Mutating a nanobody against an Aliikangiella monooxygenase

The surface this nanobody covers is made mostly of two helical stretches and the loops next to them, with charged side chains scattered among nonpolar ones. It belongs to an antibiotic biosynthesis monooxygenase from Aliikangiella, and the sequence shown may be just one domain of the protein. All structures and effects on binding here are computed, and none is measured.

Target sequence: MIRVIIERQINDGCFHDYLDLIRRARKQATAIDGFIAGELLHEKSNENHAVIISSWENCESWESWLNSEERKAVMSDMRPLLENDEKITVLESSQLLS

Starting nanobody (VHH): QVQLQESGGGLVQAGDSLRLSCAASGRTFNIAAMGWFRQAPGKEREFVAASTSLQYYADSVKGRFTISRNNAKNTVYLQMNSLKPEDTAVYYCVAWEPYYDRDSGQPLQEKYWGQGTQVTVSS

In silico complex, binder last:
Amino acid sequence: MIRVIIERQINDGCFHDYLDLIRRARKQATAIDGFIAGELLHEKSNENHAVIISSWENCESWESWLNSEERKAVMSDMRPLLENDEKITVLESSQLLS
Amino acid sequence: QVQLQESGGGLVQAGDSLRLSCAASGRTFNIAAMGWFRQAPGKEREFVAASTSLQYYADSVKGRFTISRNNAKNTVYLQMNSLKPEDTAVYYCVAWEPYYDRDSGQPLQEKYWGQGTQVTVSS
């Protein structure tokens, strides 16, 4: 299992349209084999700082979504609503010091 | 590699309408979206509208402004109705390339800005 953190800064006045795009993206991502879970979060003091934490069975499942035509279409619609490019961090469990 | 030229700005009274145009030239085959930002004196540049596969608007202009696009001419239009003094700003045309380059597979980061056109709305 891996976790993927996505950070985005949303332009002022775009929050509702951003949420509509995220609902579409979540519907498409949940249909991908190996999707486990996703949570949409916002920074408490800056609602336009959006964070997604998602879990995937493996990197291949995440990459299947990342490179999908469906995700590319959502991102093309989303790009004008973002102040800058999204930051994606792919995380795996740290191995315990043996 | 893309140049943007705005036109249609001017001085109008509150309640009036204006139509902005922006034509793209150069390597325009990679333009996936076009849109508008604005900047009032002493304020940050803010999103106004974008035309992608759909049309998106900042909350402050919904119902008053309409964006449209002629892809064959690489031109975007902003119809601004029911103008208010708070709409006074320099309006910048923006164009975005696709999220990724189909030939290289790498994400594209390029966006292009026009020089701006002044819109002034007097009360």

Numbering runs sequentially along each chain, with no antibody numbering scheme. In the starting model, the binder's CDR2 lies along target D17, L21, D77 and P80, while CDR3 reaches R79 and D85. From the framework, F47 covers target N11, C14, P80 and L81, and K62 forms a salt bridge with target D17. Mutations are always in the binder, and each trial is compared with the parent sequence, meaning the best design up to that point.

Trial 1. A50Y/W96D/Q109H changes three contact residues: A50 in CDR2 rests on target P80, and in CDR3, W96 lies against target R79 and P80 while Q109 meets D85. In this variant, predicted recognition of the target is far poorer. No reliable bound arrangement emerges, so there are no new contacts to inspect. Tyrosine may crowd P80, and aspartate gives up a broad aromatic surface, but the three mutations cannot be judged separately.

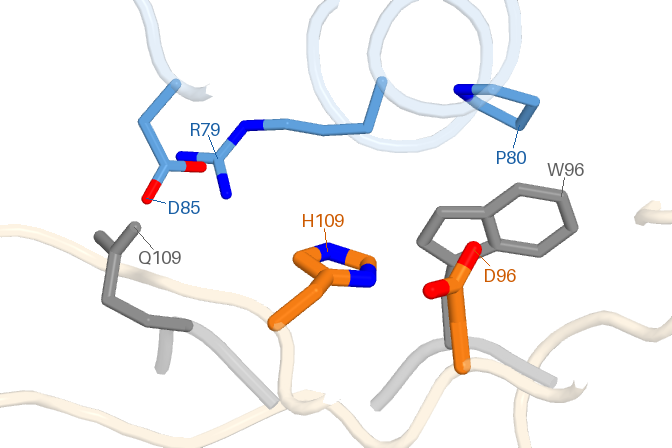
Q109H and W96D near target R79, P80 and D85, with old side chains in gray, new ones in orange and target residues in blue. Each close-up shows one of several predicted models, with close polar atoms joined by dashes; the text goes by what most predictions agree on, which may be fewer bonds.

Trial 2. Y100W enlarges a CDR3 aromatic that leans on target K72. Carrying Y100W, the binder is expected to attach with about equal firmness. The tryptophan finds no lasting partner on the target, which suggests that the K72 contact contributes little. The parent sequence keeps its tyrosine.

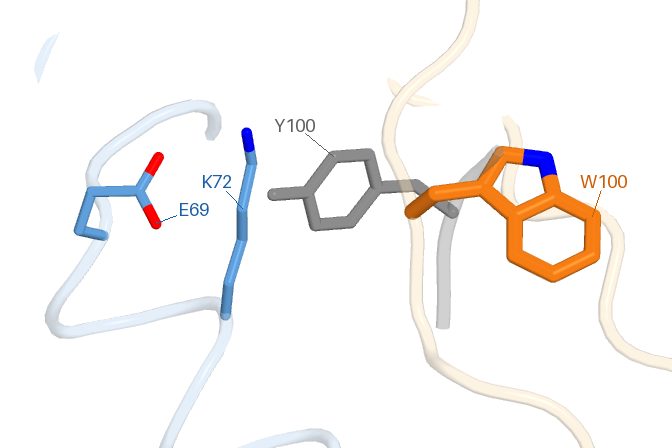
Y100W with target E69 and K72.

Trial 3. A32D puts an acid in CDR1, where the alanine has no consistent contact with the target. The predicted outcome is a gain of affinity. D32 hydrogen-bonds to target S76 and forms a salt bridge with R79. The likely reason is that a short carboxylate reaches both a hydroxyl and a positive charge that alanine cannot engage. A32D joins the parent sequence.

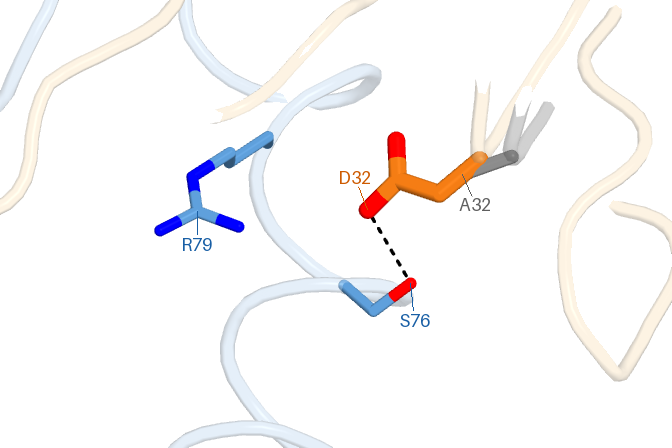
A32D with target S76 and R79.

Trial 4. T52I replaces a CDR2 threonine that hydrogen-bonds to target D77 and fits against D77 and P80. The T52I form is predicted to grip the target far less tightly, and the model cannot place it with any confidence. Isoleucine keeps threonine's branched shape but is larger and has no hydroxyl. It probably leaves the D77 carboxylate short of a partner while crowding a close fit.

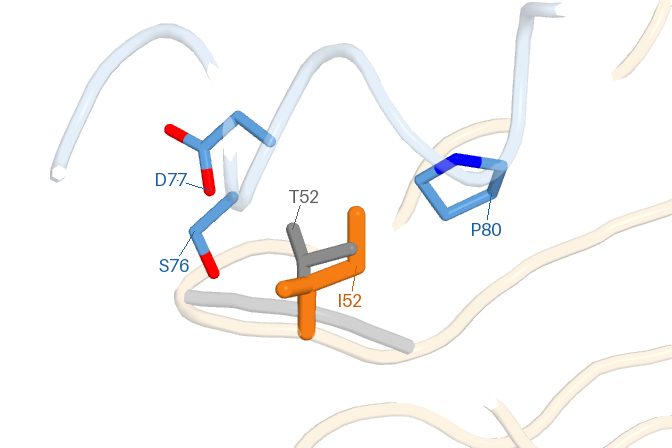
T52I with target S76, D77 and P80.

Trial 5. A50M/S53A/L108V alters A50, which sits on target P80, S53, whose side chain and backbone both hydrogen-bond to target D77, and CDR3's L108, which lies against D85. Modelled recognition of the target is much poorer, with no dependable complex to examine. Extra bulk at 50 and the missing hydroxyl at 53 are both plausible causes. This is the second set to enlarge A50 and fare badly, though each includes other suspects.

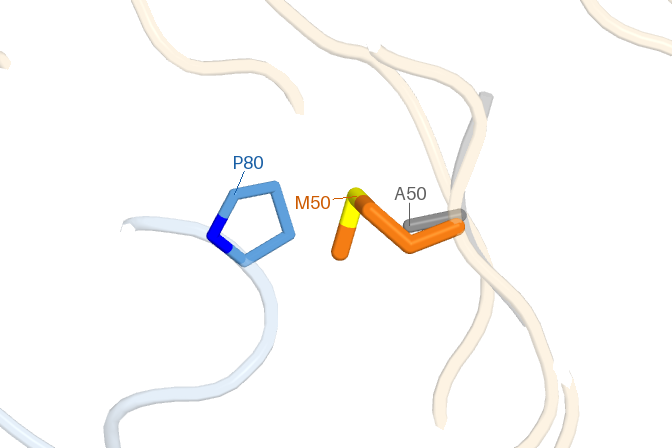
A50M beside target P80, with the variant laid onto the earlier design's pose.

Trial 6. D59Q removes the charge from a CDR2 residue that rests against target G13. With this mutation, the binder should attach about as firmly as before, according to the model. Q59 only grazes G13, and the salt bridge between binder K62 and target D17 disappears. Neither contact seems essential at this edge of the site, and the parent sequence is unchanged.

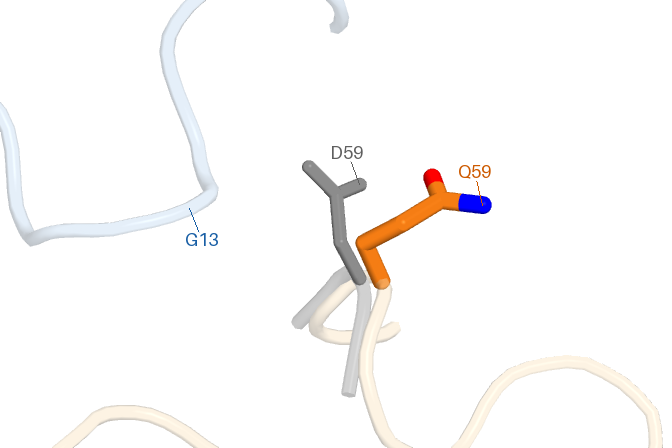
D59Q with target G13.

Trial 7. S53R/D59N/Y100H changes the serine bonded to target D77, the aspartate beside G13 and the tyrosine on K72. The prediction is a loss of affinity. R53 lies against target A73 and no longer bonds to D77, N59 and H100 merely brush G13 and N67 respectively, and binder K62 again loses its bridge to D17. Since positions 59 and 100 have each tolerated another substitution, S53R is the leading suspect, although it is not tested alone.

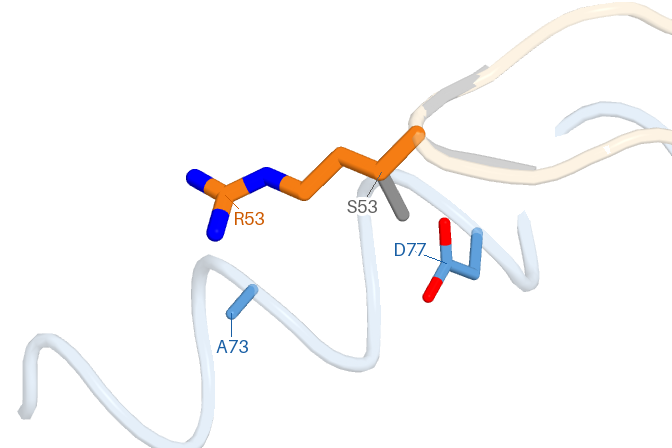
S53R with target A73 and D77.

Trial 8. Q109T shortens a CDR3 residue that, in the current parent sequence, lies against target R79 and makes a backbone hydrogen bond to D85. The Q109T form grips the target more tightly in the prediction. T109 keeps both contacts and adds hydrogen bonds to R79 and D85, and binder P98 now settles against R79 too. A hydroxyl held close to the backbone probably suits this spot better than a long, flexible amide. Q109T is carried forward.

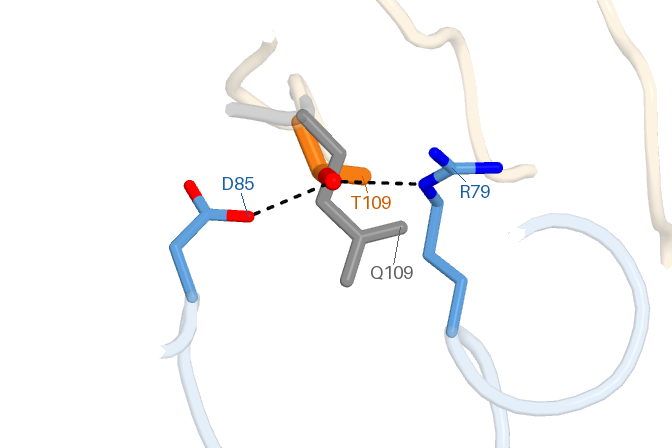
Q109T with target R79 and D85.

Trial 9. Y56L/R102D/Q106L replaces Y56 in CDR2, which spans target D17, L21, D77 and L81, along with two CDR3 residues: R102, which has no regular partner on the target, and Q106, which skims E86 and I88. In this variant, computed recognition is poorer. L56 keeps D17 and L81, while neither D102 nor L106 holds a contact. Binder L54 meets target D77, and the backbones of Y57 and E97 bond to D17 and R79 respectively. However, T109 loses its hydrogen bond to target R79, P98 leaves R79 and L108 leaves D85. A shift in CDR3 may explain the loss, but which mutation causes it is unclear.

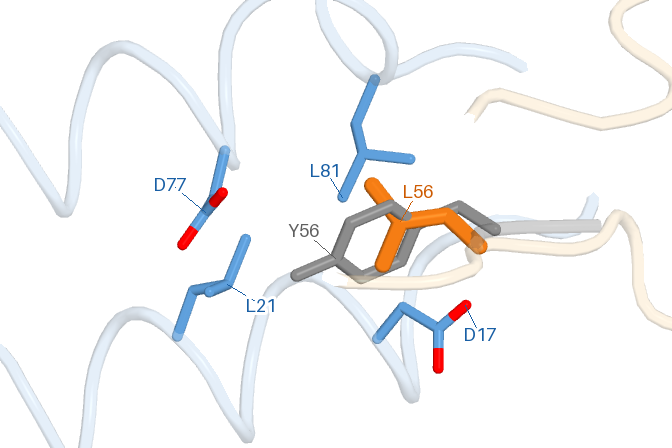
Y56L with target D17, L21, D77 and L81.

Trial 10. Y56W puts a larger ring in place of the tyrosine covering target D17, L21, D77 and L81. Carrying it, the binder is predicted to attach with much the same firmness. W56 touches the same residues, so the patch apparently has room for a bigger aromatic but offers nothing extra for it. The mutation is not kept.

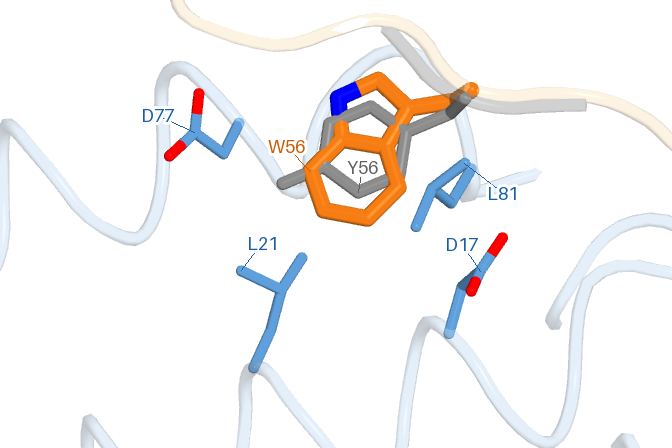
Y56W with target D17, L21, D77 and L81.

Trial 11. L108H swaps the leucine lying against target D85 for a polar ring. The computed result is essentially no change in affinity. H108 makes only glancing contact with D85, suggesting that a close fit by this side chain matters little. The parent sequence retains L108.

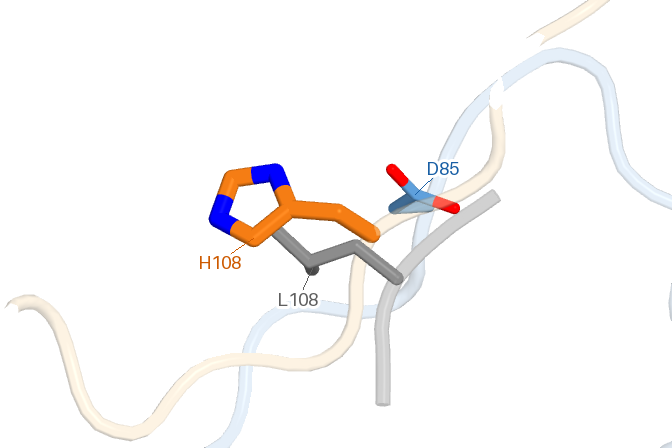
L108H with target D85.

Trial 12. Y56L now appears alone, removing the ring that spans target D17, L21, D77 and L81. This form is expected to grip the target about as tightly as the parent sequence. L56 touches only L81, while the binder's nearby L54 comes to rest on D77, perhaps making up some of the lost surface. Y56L is not adopted here, but the result suggests that it does not by itself account for trial 9.

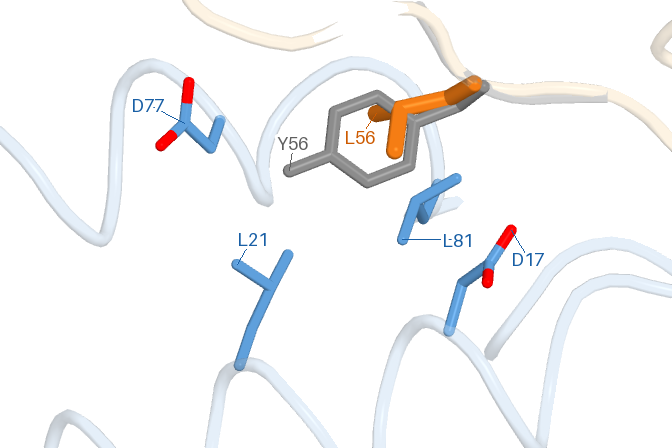
Y56L on its own, with target D17, L21, D77 and L81.

Trial 13. S53R/P98L/T109Q changes S53, hydrogen-bonded to target D77, and P98, resting on R79, and reverts T109, which bonds to R79 and D85. Predicted recognition of the target is far poorer. R53 makes a salt bridge with D77 this time and meets A73, bonding to its backbone, but it also comes near the like charge of target R24. L98, Q109 and P107 all touch R79, yet the hydrogen bonds at 109 are gone, as are the D32 salt bridge and W96 contact with R79 and the F47 contact with P80. Undoing Q109T likely explains part of the loss, with the wider disruption adding to it.

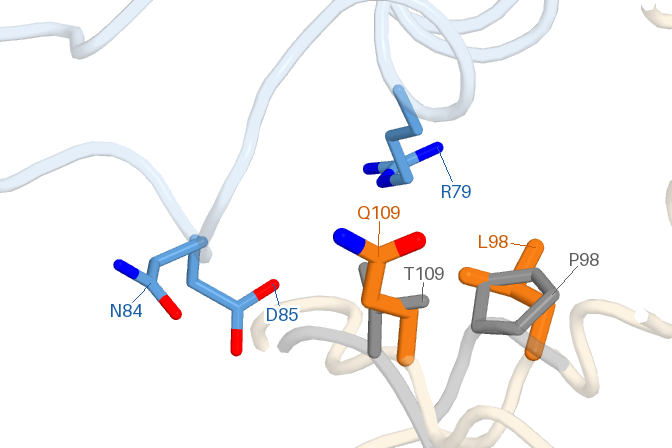
T109Q and P98L with target R79, N84 and D85.

Trial 14. Y56L/Q106L/P107W combines the loss of the ring over target D17, L21, D77 and L81 with changes to Q106, which skims E86 and I88, and P107, which has no stable target contact. Carrying these mutations, the binder is predicted to attach more firmly. L56 rests on L81 and L54 on D77 as before, L106 nestles against target L66 and I88, and W107 just brushes K72. Burying leucine against two nonpolar side chains is a plausible source of the gain. Still, L106 finds no such contact in trial 9, so it may depend on W107 reshaping the loop or on keeping R102. All three enter the parent sequence, with no single one proven responsible.

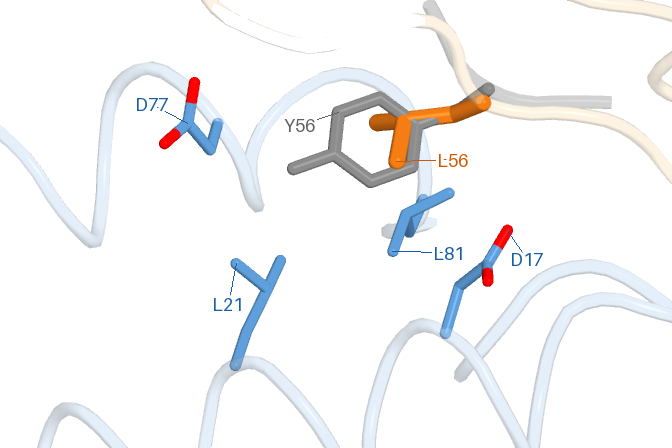
Y56L from the triple mutant, with target D17, L21, D77 and L81.

Trial 15. A33Y enlarges a CDR1 alanine that only just reaches target P80. The predicted outcome is a large loss of affinity. Y33 lies against S76 and hydrogen-bonds to both S76 and D77, but binder D32 loses its fit against S76 and its salt bridge to R79, and T52 loses its bond to D77. Binder K111 also ends up near the like charge of R79. The ring seems to win its own contacts by displacing more valuable ones.

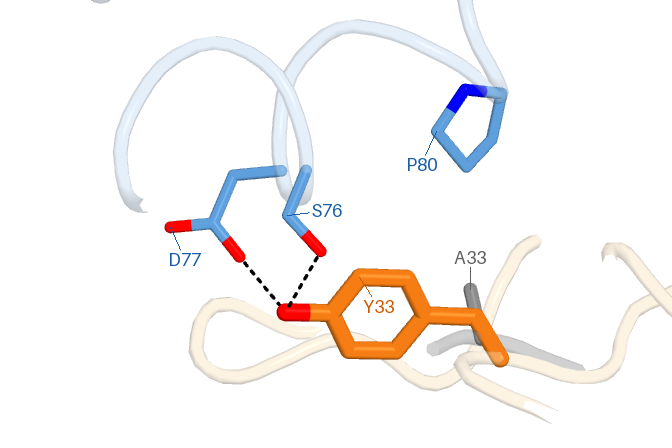
A33Y with target S76, D77 and P80.

Trial 16. L54Y/L108I/T109I changes L54, now on target D77, L108, on D85, and T109, bonded to R79 and D85. This form grips the target far less tightly in the model. Y54 touches L21 and D77 and hydrogen-bonds to R24, but I108 loses D85, I109 touches R79 without its former hydrogen bonds, and L106 comes away from L66 and I88. Losing the hydroxyl at 109 is a likely contributor, consistent with trial 8, though the other mutations may share the blame.

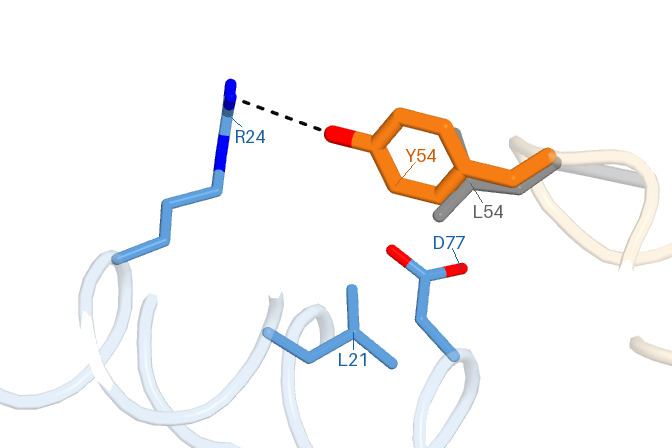
L54Y with target L21, R24 and D77.

Trial 17. D59E lengthens an acid that sits against target G13 and shares a backbone-to-backbone hydrogen bond with it. Predicted recognition of the target is essentially intact. E59 keeps both interactions, as one might expect when the bond uses only main-chain atoms. Binder L106 loses touch with target I88 at no evident cost, a caution against crediting that contact too heavily. D59 stays.

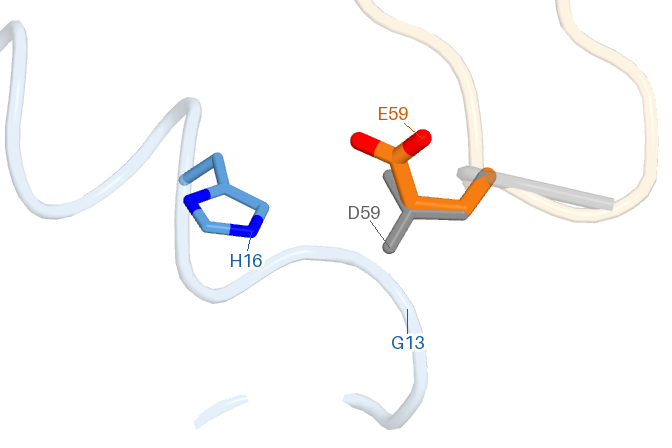
D59E with target G13 and H16.

Trial 18. L108K introduces a positive charge where leucine lies against the acidic target residue D85. With L108K, the binder is expected to attach about as firmly as the parent sequence. K108 rests on D85 without forming a salt bridge, so nearby opposite charges apparently are not enough without the right geometry. The mutation is left out.

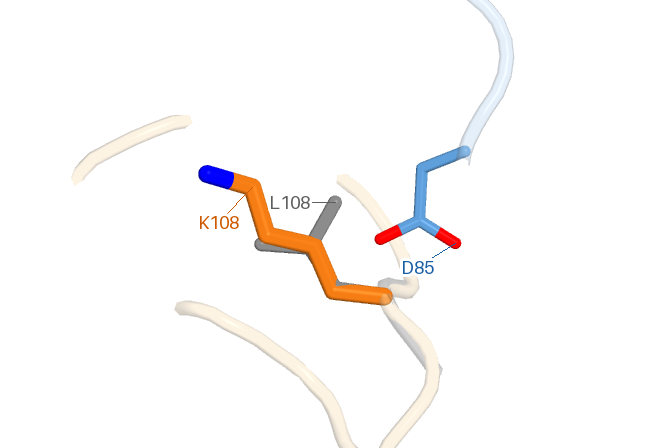
L108K with target D85.

Trial 19. A58S adds a hydroxyl to a CDR2 residue in faint contact with target G13. The prediction is no appreciable change in affinity. S58 grazes D12 and G13 without hydrogen-bonding to either, probably because it sits too far out on the rim. The parent sequence stands.

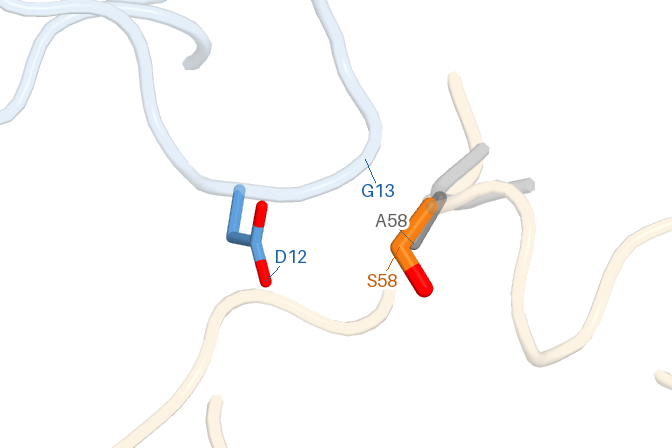
A58S with target D12 and G13.

The best design overall comes from trial 14 and carries A32D/Y56L/Q106L/P107W/Q109T. Its modelled interface is confident, and it is predicted to bind far better than the starting nanobody.

Final sequence: QVQLQESGGGLVQAGDSLRLSCAASGRTFNIDAMGWFRQAPGKEREFVAASTSLQLYADSVKGRFTISRNNAKNTVYLQMNSLKPEDTAVYYCVAWEPYYDRDSGLWLTEKYWGQGTQVTVSS

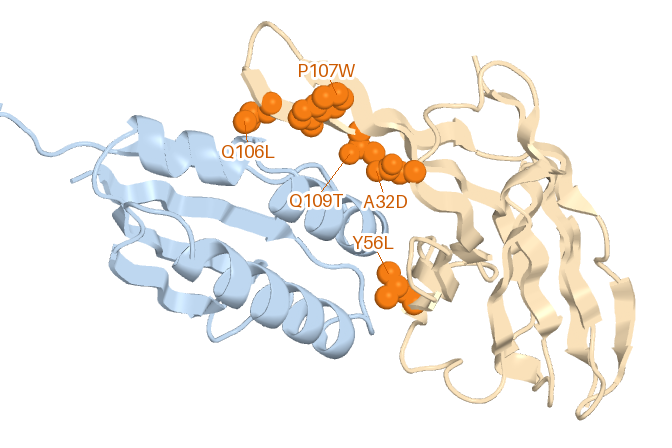
The whole final complex, with the target in pale blue, the binder in pale orange and side chains that differ from the start as orange spheres.

The predictions favor a binder built around target S76, D77, R79, P80 and D85, with short polar side chains making the key bonds. On the binder, that means aspartate at 32 for S76 and R79, threonine at 109 for R79 and D85, and threonine at 52 for D77. Serine at 53 also bonds to D77 and looks worth keeping, though it is only ever changed in combination. Around these, the modelled interface uses F47, A50, W96 and P98 to cover target P80, L81 and R79. Leucine at 106, facing target L66 and I88, is favored as part of a set with L56 and W107.

Binder position 56 accepts tyrosine, tryptophan or leucine, and the single substitutions tried at 58, 59, 100 and 108 barely alter predicted affinity. The predictions argue against a bulky residue at 33 and the loss of threonine at 52 or 109, and less directly against bulk at 50 or arginine at 53. Above all, they disfavor new contacts that come at the expense of the existing bonds to target D77 and R79.